Side-chain recognition between a minibinder and the flavin prenyltransferase UbiX

The target is UbiX from Campylobacter mucosalis: MKVVVAISGASGAMLGVKLVNELAKAHDTHVVVSNGAKEVLRLENKINIDEILKTPNVTIYDDSNLGAKISSGSFMSEAVFITPCSINTLGKIASGISDTLISRVGAVALKQRQKLILGVREMPFSTINLEQMSKLSAYGAIIAPPVLGYYADISNVDEMENFIIGKWLDAAGISNKIYKRWKEI

The starting design is a helical minibinder of 93 residues: GEARRERLRRIVRMYAEENGSILDFFEPQFSDEAKRLYRAYKAAAERGDVEAAFENFRRFAESMRRSEAVAPLVVFVDSYEDALGYVYAAYKS

Co-folded model of the target and the binder:
């Protein structure tokens, strides 16, 4: 299937990269990375995103490319992830601002009633943030802030990240076994 | 041991603080049953009662899945049900 992953400039942008790598195993994965997300990856992870997403099932778009095929309602994707979703990106989509490819993809998903998973990353959330999340959910968006899975056997960052990514895949209805569900313990 | 159980109680309290930043905002939209279960969950978490916290949150999550009014929260609530389930399983072992 075809999927879109937008990675916006919030702490934990590497979660978006890990989600892309998981999706690309079986899906035609279209990726846009904001300039803010590139900076987060450079600072937090010391990586250049362009070097690590060169895989067969991944197509990368520039956030400034409003003419990209993923900006069209005729591009039929099964799910659109904005993961992580920065507060700035949340605000643009909630206000109908679509001046970047990421915000345009969010707007198209709402218009076409596609699955739109918003991994909103902020702590604490302001009342404005919560109102915007409530509004977008009423328009059909799935609000999925990253949640840490914490128990005695999770002892490393990779396992915590897999819990978060697995919940995003579940929200999109994409079958996976990348984390242990509580009932399976 | 007891030190490990105290750590798990602290995690339960931490989760209640974290999810409260969202759930408290949406609470006026909860059904009366969901409000009661959510409040019971918070009280159990505050006193460090891991089993009651998990059981009340699990029931709260079931109530939320039956409600059409709070669709925005389903993934968020499901995530914390699993997270609390992990802590509960570790606490019992």
């Amino acid at each position: 299937m075809k999927v879109v992953v937008a990675i916006s400039g919030a702490s934990g942008a590497m979660l978006g990269v890990k989600l892309v790598n998981e999706l690309a195993k079986a899906h035609d994965t279209h990726v846009v990375v904001s300039n803010g997300a590139k900076e987060v990856l450079r600072l937090e992870n010391k990586i250049n995103i362009d070097e690590i997403l060169k895989t067969p099932n991944v197509t990368i778009y520039d956030d400034s490319n409003l003419g990209a095929k993923i900006s069209s309602g005729s591009f039929m994707s099964e799910a659109v992830f904005i993961t992580p979703c920065s507060i700035n990106t949340l605000g643009k989509i909630a206000s109908g601002i679509s001046d970047t490819l990421i915000s345009r993809v969010g707007a198209v998903a709402l218009k076409q009633r596609q699955k739109l998973i918003l991994g909103v990353r902020e702590m604490p959330f302001s009342t404005i943030n919560l109102e915007q999340m409530s509004k977008l959910s009423a328009y059909g968006a799935i609000i999925a802030p990253p949640v840490l899975g914490y128990y005695a056997d999770i002892s490393n960052v990779d396992e915590m990240e897999n819990f978060i990514i697995g919940k995003w895949l579940d929200a999109a209805g994409i079958s996976n076994k990348i984390y242990k569900r509580w009932k399976e313990i | 041991g007891e030190a490990r159980r105290e750590r798990l109680r602290r995690i339960v309290r931490m989760y209640a603080e974290e999810n409260g930043s969202i759930l408290d905002f949406f609470e006026p939209q909860f059904s009366d049953e969901a409000k009661r279960l959510y409040r019971a969950y918070k009280a159990a978490a505050e006193r460090g009662d891991v089993e009651a916290a998990f059981e009340n949150f699990r029931r709260f999550a079931e109530s939320m899945r039956r409600s059409e009014a709070v669709a925005p929260l389903v993934v968020f609530v499901d995530s914390y049900e699993d997270a609390l389930g992990y802590v509960y399983a570790a606490y019992k072992s």

The site on UbiX combines helices and loops. A helical stretch presents L130, E131, S134 and S137, and the loop after it offers both backbone groups and the largely nonpolar side chains of I142, P145, V147, Y150 and Y151. F163, K167 and the region around W182 extend the surface. The binder meets it mainly through helices 1 and 4. Every residue named here with a number above 120 belongs to the target, and all others belong to the binder.

All structures and outcomes are computed, and none has been checked by experiment. Each round is compared with the current lead, initially the starting design, and its edits are kept only if the variant takes over that role.

1. The edits P72L and A89Y both fall in helix 4, where P72 rests on target S137 and A89 only grazes I185. The pair is computed to be strongly unfavorable. No reliable bound arrangement emerges. One of the larger side chains may crowd the target, but their effects cannot be separated.

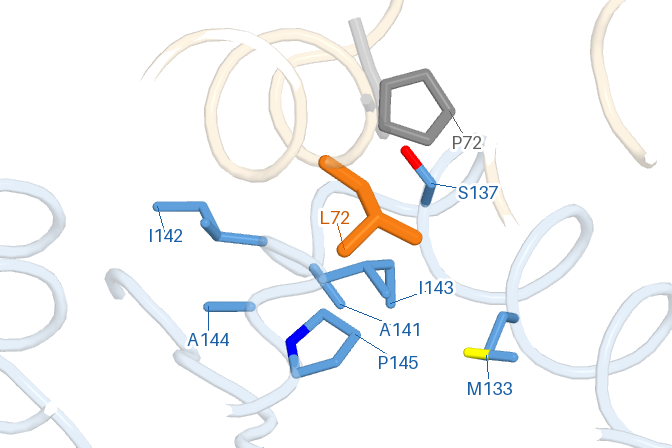
P72L is overlaid on the earlier design's pose near target S137, I142 and I143, with the old side chain gray, the new one orange and target residues blue. Only one of the repeated predictions is pictured each time, with dashes for its possible hydrogen bonds; a bond that most other predictions lack is treated as absent in the text.

2. P72G and A86 in place of tyrosine (Y86A) trim helix 4 at two places. P72 touches S137, while Y86 lies among Y151, F163, K180, R181, W182 and I185 and hydrogen-bonds to the K180 backbone. The variant comes out far ahead in the prediction and becomes the current lead. G72 forms a backbone-to-backbone hydrogen bond with I143, whereas A86 reaches only Y151. Elsewhere, binder Q29 gains a hydrogen bond to S134, and I22 leaves L130. Removing the proline ring plausibly lets the main chains approach, outweighing the lost tyrosine contacts, though neither edit is tested alone.

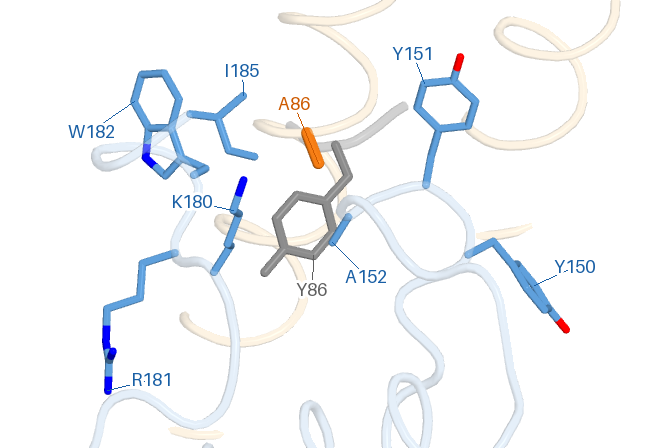
Y86A is shown with target Y151, K180, W182 and I185.

3. F76D and D82E alter helix 4. F76 covers P145 and V147, while D82 lies against F163, forms a salt bridge with K167 and hydrogen-bonds to the W182 backbone. Together the edits are predicted to be severely damaging, and the binder cannot be placed with confidence. A carboxylate on a nonpolar patch is a likely cost, and the longer glutamate may also fit poorly beside K167.

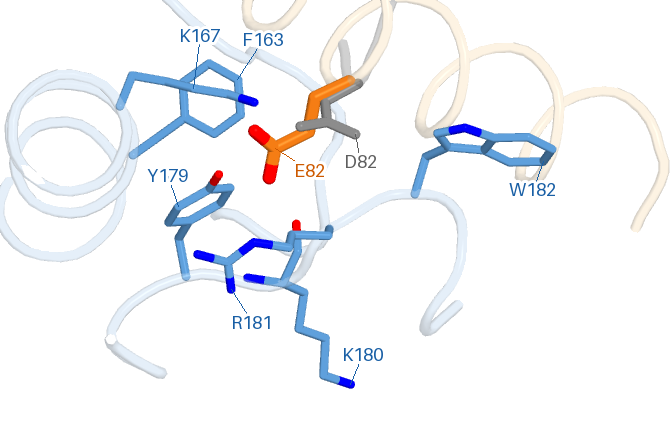
D82E is superimposed on the earlier pose beside target F163, K167 and W182.

4. In helix 1, M14E replaces a methionine lying on Y150, and F25V replaces a ring spanning L130 and E131. This variant falls far behind in the prediction. With no dependable complex to inspect, the likely explanation is lost hydrophobic cover, since one edit introduces charge and the other shortens the side chain.

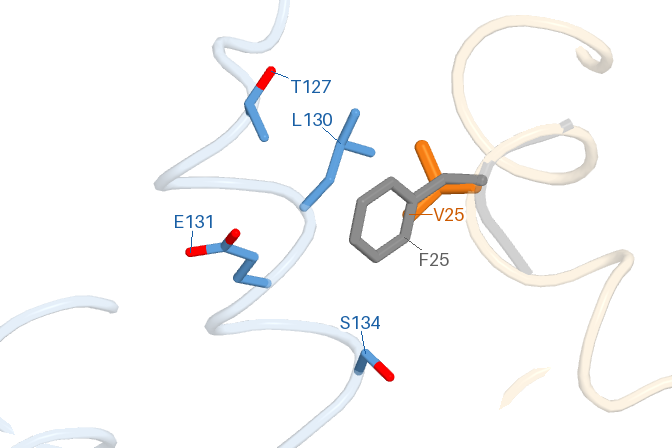
F25V is laid onto the earlier pose near target T127, L130, E131 and S134.

5. D78H changes a helix 4 residue that only brushes K167. The edit is computed to be highly unfavorable, leaving no well-defined binding mode. So slight a contact does not explain the result, although the negative charge may help by attracting the lysine from a distance.

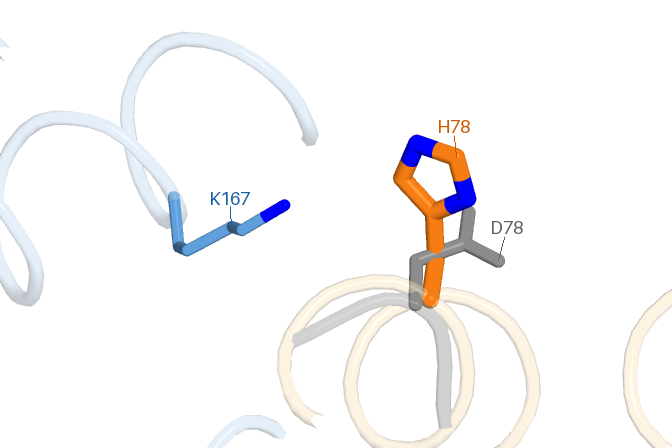
D78H is overlaid on the earlier pose next to target K167.

6. F26I in helix 1 is paired with A86F in helix 4. F26 sits against S134, and A86 against Y151. The prediction puts the pair far behind the current lead, with no trustworthy placement. Branched isoleucine may fill the space of a flat ring badly, or phenylalanine may be unsuitable at 86, where it lacks tyrosine's hydrogen-bonding hydroxyl.

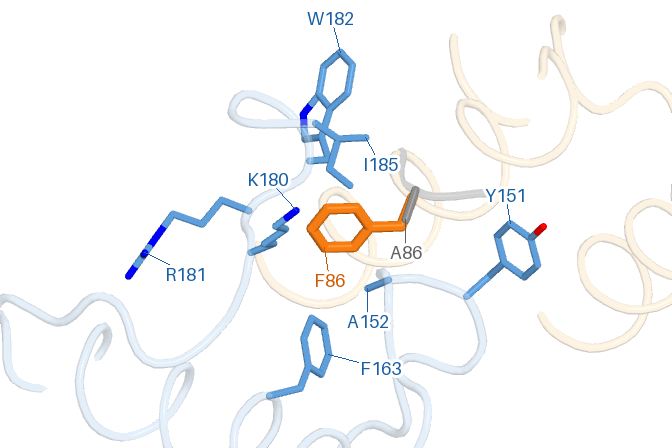
A86F is superimposed on the earlier pose among target Y151, F163, K180 and W182.

7. S79W puts the largest side chain in place of a helix 4 serine tucked against V147 and K167. It is predicted to be very damaging, and the bound geometry becomes uncertain. The space probably cannot take an indole ring without pushing the helix away.

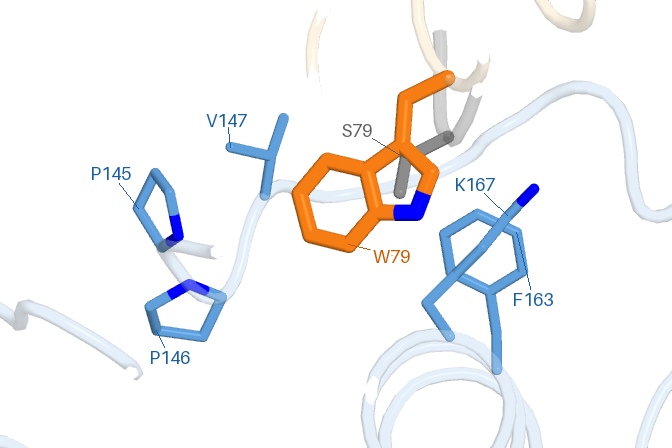
S79W is shown with target P145, V147, F163 and K167.

8. V75A shortens a helix 4 side chain that touches I142 and A171, while D78E lengthens the acid at the edge of K167. The combination is computed to be strongly unfavorable and yields no convincing complex. Charge is conserved, so a misplaced carboxylate, lost valine packing or their combination may be responsible.

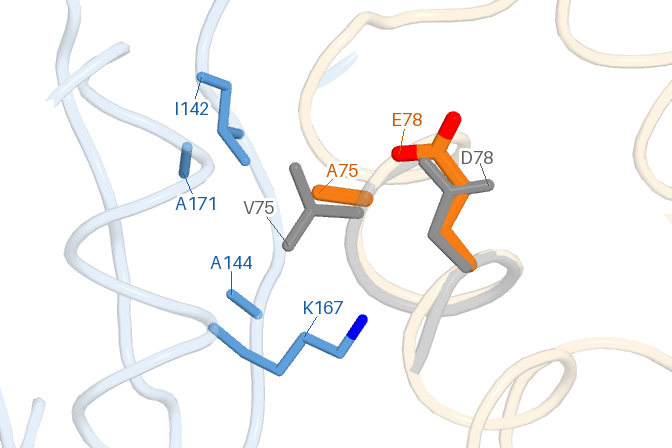
V75A and D78E are laid onto the earlier pose near target I142, A144, K167 and A171.

9. N19Y and A86Y add a tyrosine to each of helices 1 and 4. N19 has no persistent target partner, and A86 touches only Y151. The variant comes out ahead in the prediction, and both edits enter the current lead. Y19 lies on V147 and hydrogen-bonds to the L148 backbone. The restored Y86 meets Y151, F163, K180, W182 and I185 and recovers its bond to the K180 backbone. Binder Y15 also gains a bond to the L148 backbone, E18 reaches M123 and I22 returns to L130, while Y80 loosens from V147. Both new rings combine nonpolar contact with a hydrogen bond, which may explain their joint benefit.

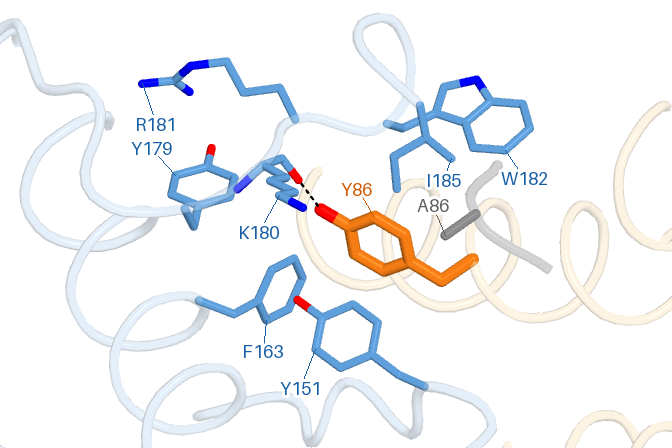
A86Y is shown among target Y151, F163, K180, W182 and I185.

10. Q29L and G72S change two hydrogen-bonding residues: Q29 in helix 1 pairs with S134, and the G72 backbone with that of I143. The edits are predicted to be heavily damaging. L29 finds no lasting contact, and S72 touches and hydrogen-bonds to S137 in place of the link to I143. The new bond apparently does not make up for what the two positions lose.

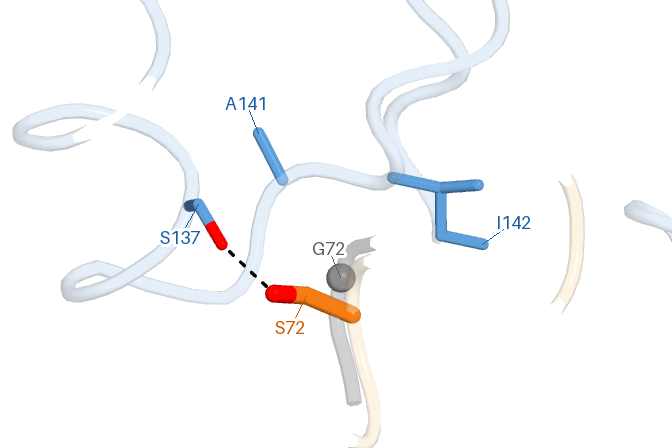
G72S is shown beside target S137, A141 and I142.

11. F54I replaces a helix 3 ring resting on W182, and S79Q extends the serine beside V147 and K167. In the prediction this pair comes out far behind. I54 loses touch with the target, and binder Y86 slips off I185. Yet Q79 contacts V147, F163 and K167 and hydrogen-bonds to the V147 backbone, and binder A83 reaches F163. Losing the aromatic partner of W182, crowding at 79, or both may outweigh these additions.

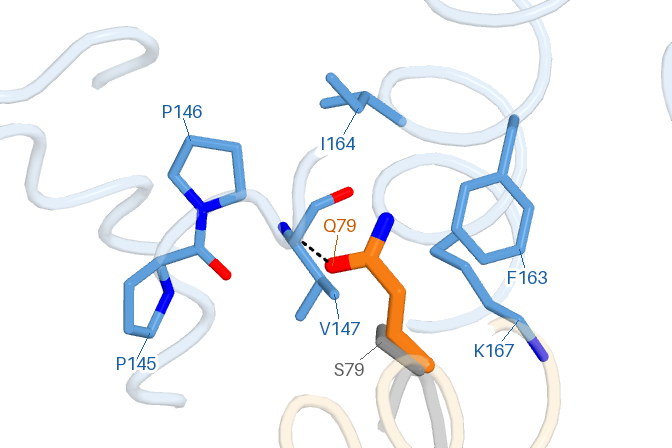
S79Q is shown with target V147, F163 and K167.

12. S21Q lengthens a helix 1 residue that scarcely reaches L130. The edit is predicted to be advantageous and joins the current lead. Q21 lies against F125 and hydrogen-bonds to its backbone. Glutamine probably spans a gap too wide for serine, and here the gain belongs to a single edit.

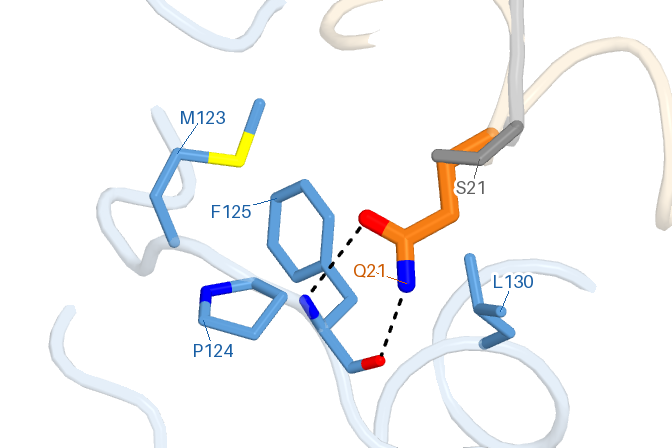
S21Q is shown near target M123, P124, F125 and L130.

13. E18Q neutralizes a helix 1 residue lying on M123, and G72S adds a side chain where the binder backbone bonds to I143. The pair is computed to be unfavorable. Q18 keeps its contact with M123, which binder Y19 now also touches. S72 trades I143 for S137, and binder Q29 loses its bond to S134, suggesting a disturbed fit along the target helix.

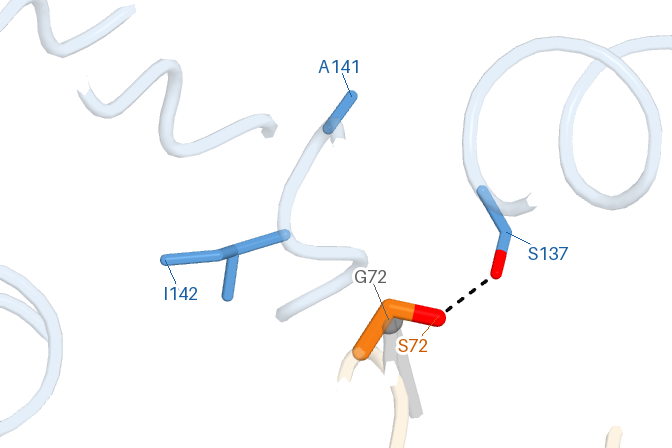
G72S appears with target S137, A141 and I142.

14. G72S is now made alone, at the glycine linked to the I143 backbone. The variant comes out behind in the prediction. S72 contacts and hydrogen-bonds to S137, and this time the I143 bond survives, so lost contacts do not explain the setback. Even a small side chain may strain this close approach.

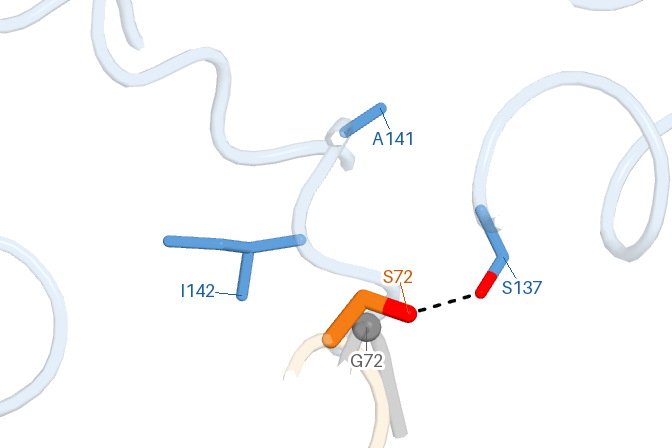
The single edit G72S is shown against target S137, A141 and I142.

15. F25D and F76L remove a ring from each of helices 1 and 4. F25 covers L130, E131 and S134, and F76 covers P145 and V147. The result is computed to be very unfavorable, with no credible bound position. Aspartate is likely to repel E131 and leave L130 exposed, while leucine may cover the loop less fully than phenylalanine.

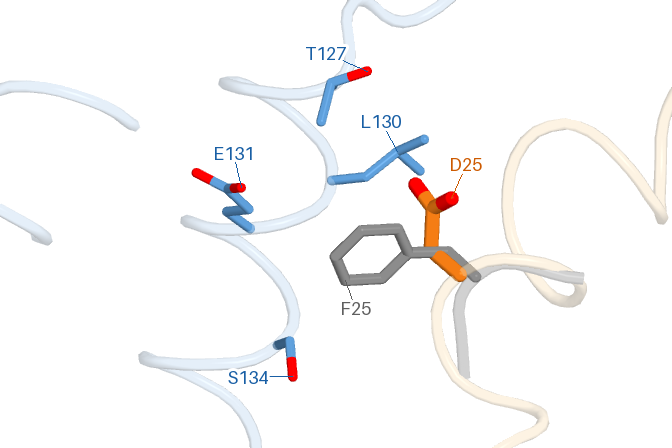
F25D is overlaid on the earlier pose beside target L130, E131 and S134.

16. V75A and Y80I both lie in helix 4, where V75 contacts I142 and A171 and Y80 only skims V147. The pair is computed to be favorable and is carried forward. I80 settles against V147, while A75 keeps only a light touch on valine's partners. Binder I22 gains M133, E18 leaves M123, and D82 rests less closely on K167 but keeps its salt bridge. A better fit at V147 may contribute, though neither edit is isolated. Since alanine is acceptable here, D78E becomes the likelier culprit in round 8, allowing for the different background.

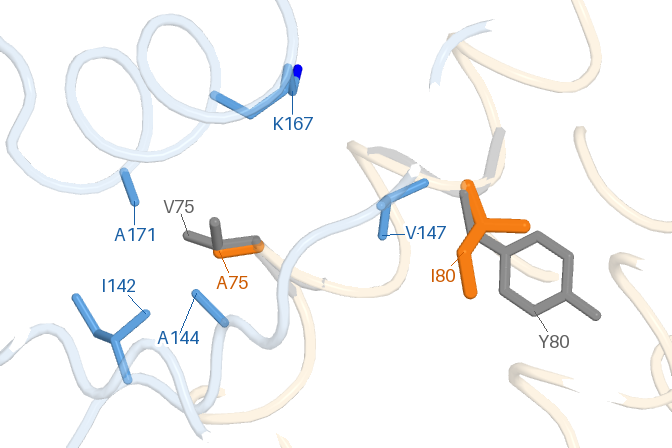
V75A and Y80I are shown with target I142, V147, K167 and A171.

The best design is that of round 16, which comes out far ahead of the start in the prediction and has a confidently modelled interface. It differs from the start by N19Y, S21Q, P72G, V75A and Y80I: GEARRERLRRIVRMYAEEYGQILDFFEPQFSDEAKRLYRAYKAAAERGDVEAAFENFRRFAESMRRSEAVAGLVAFVDSIEDALGYVYAAYKS

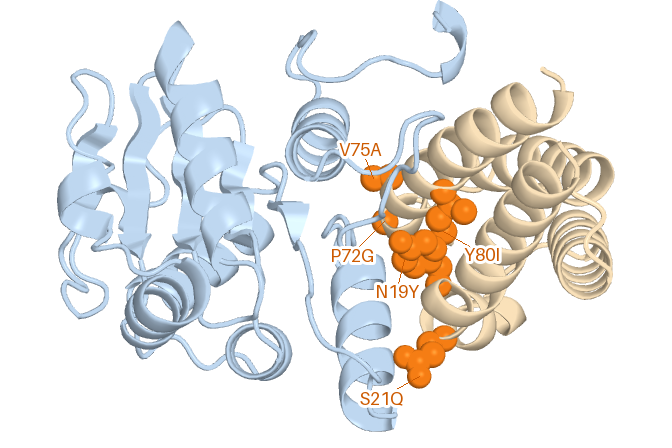
The whole final complex is shown with the target pale blue, the binder pale orange and the side chains that differ from the start as orange spheres.

Against this target, the predictions favor hydrophobic cover combined with hydrogen bonds to exposed loop backbone. On binder helix 1, that means I11, M14 and Y15 around target Y150, with I22, F25 and F26 along the stretch from F125 to S137. Tyrosines at 15 and 19 and glutamine at 21 have the reach to bond to the target main chain, while Q29 pairs with S134.

On helix 4, they favor glycine at 72 against I143, phenylalanine at 76 over P145 and V147, a small serine at 79, and isoleucine at 80 together with alanine at 75. Aspartates at 78 and 82 suit the neighborhood of K167, and Y86 joins F54 of helix 3 against W182.

The predictions disfavor a side chain at 72, histidine at 78 and bulk at 79. They also argue against placing acids on nonpolar patches or giving up the rings at 25, 26, 54 and 76, although that evidence comes entirely from paired edits.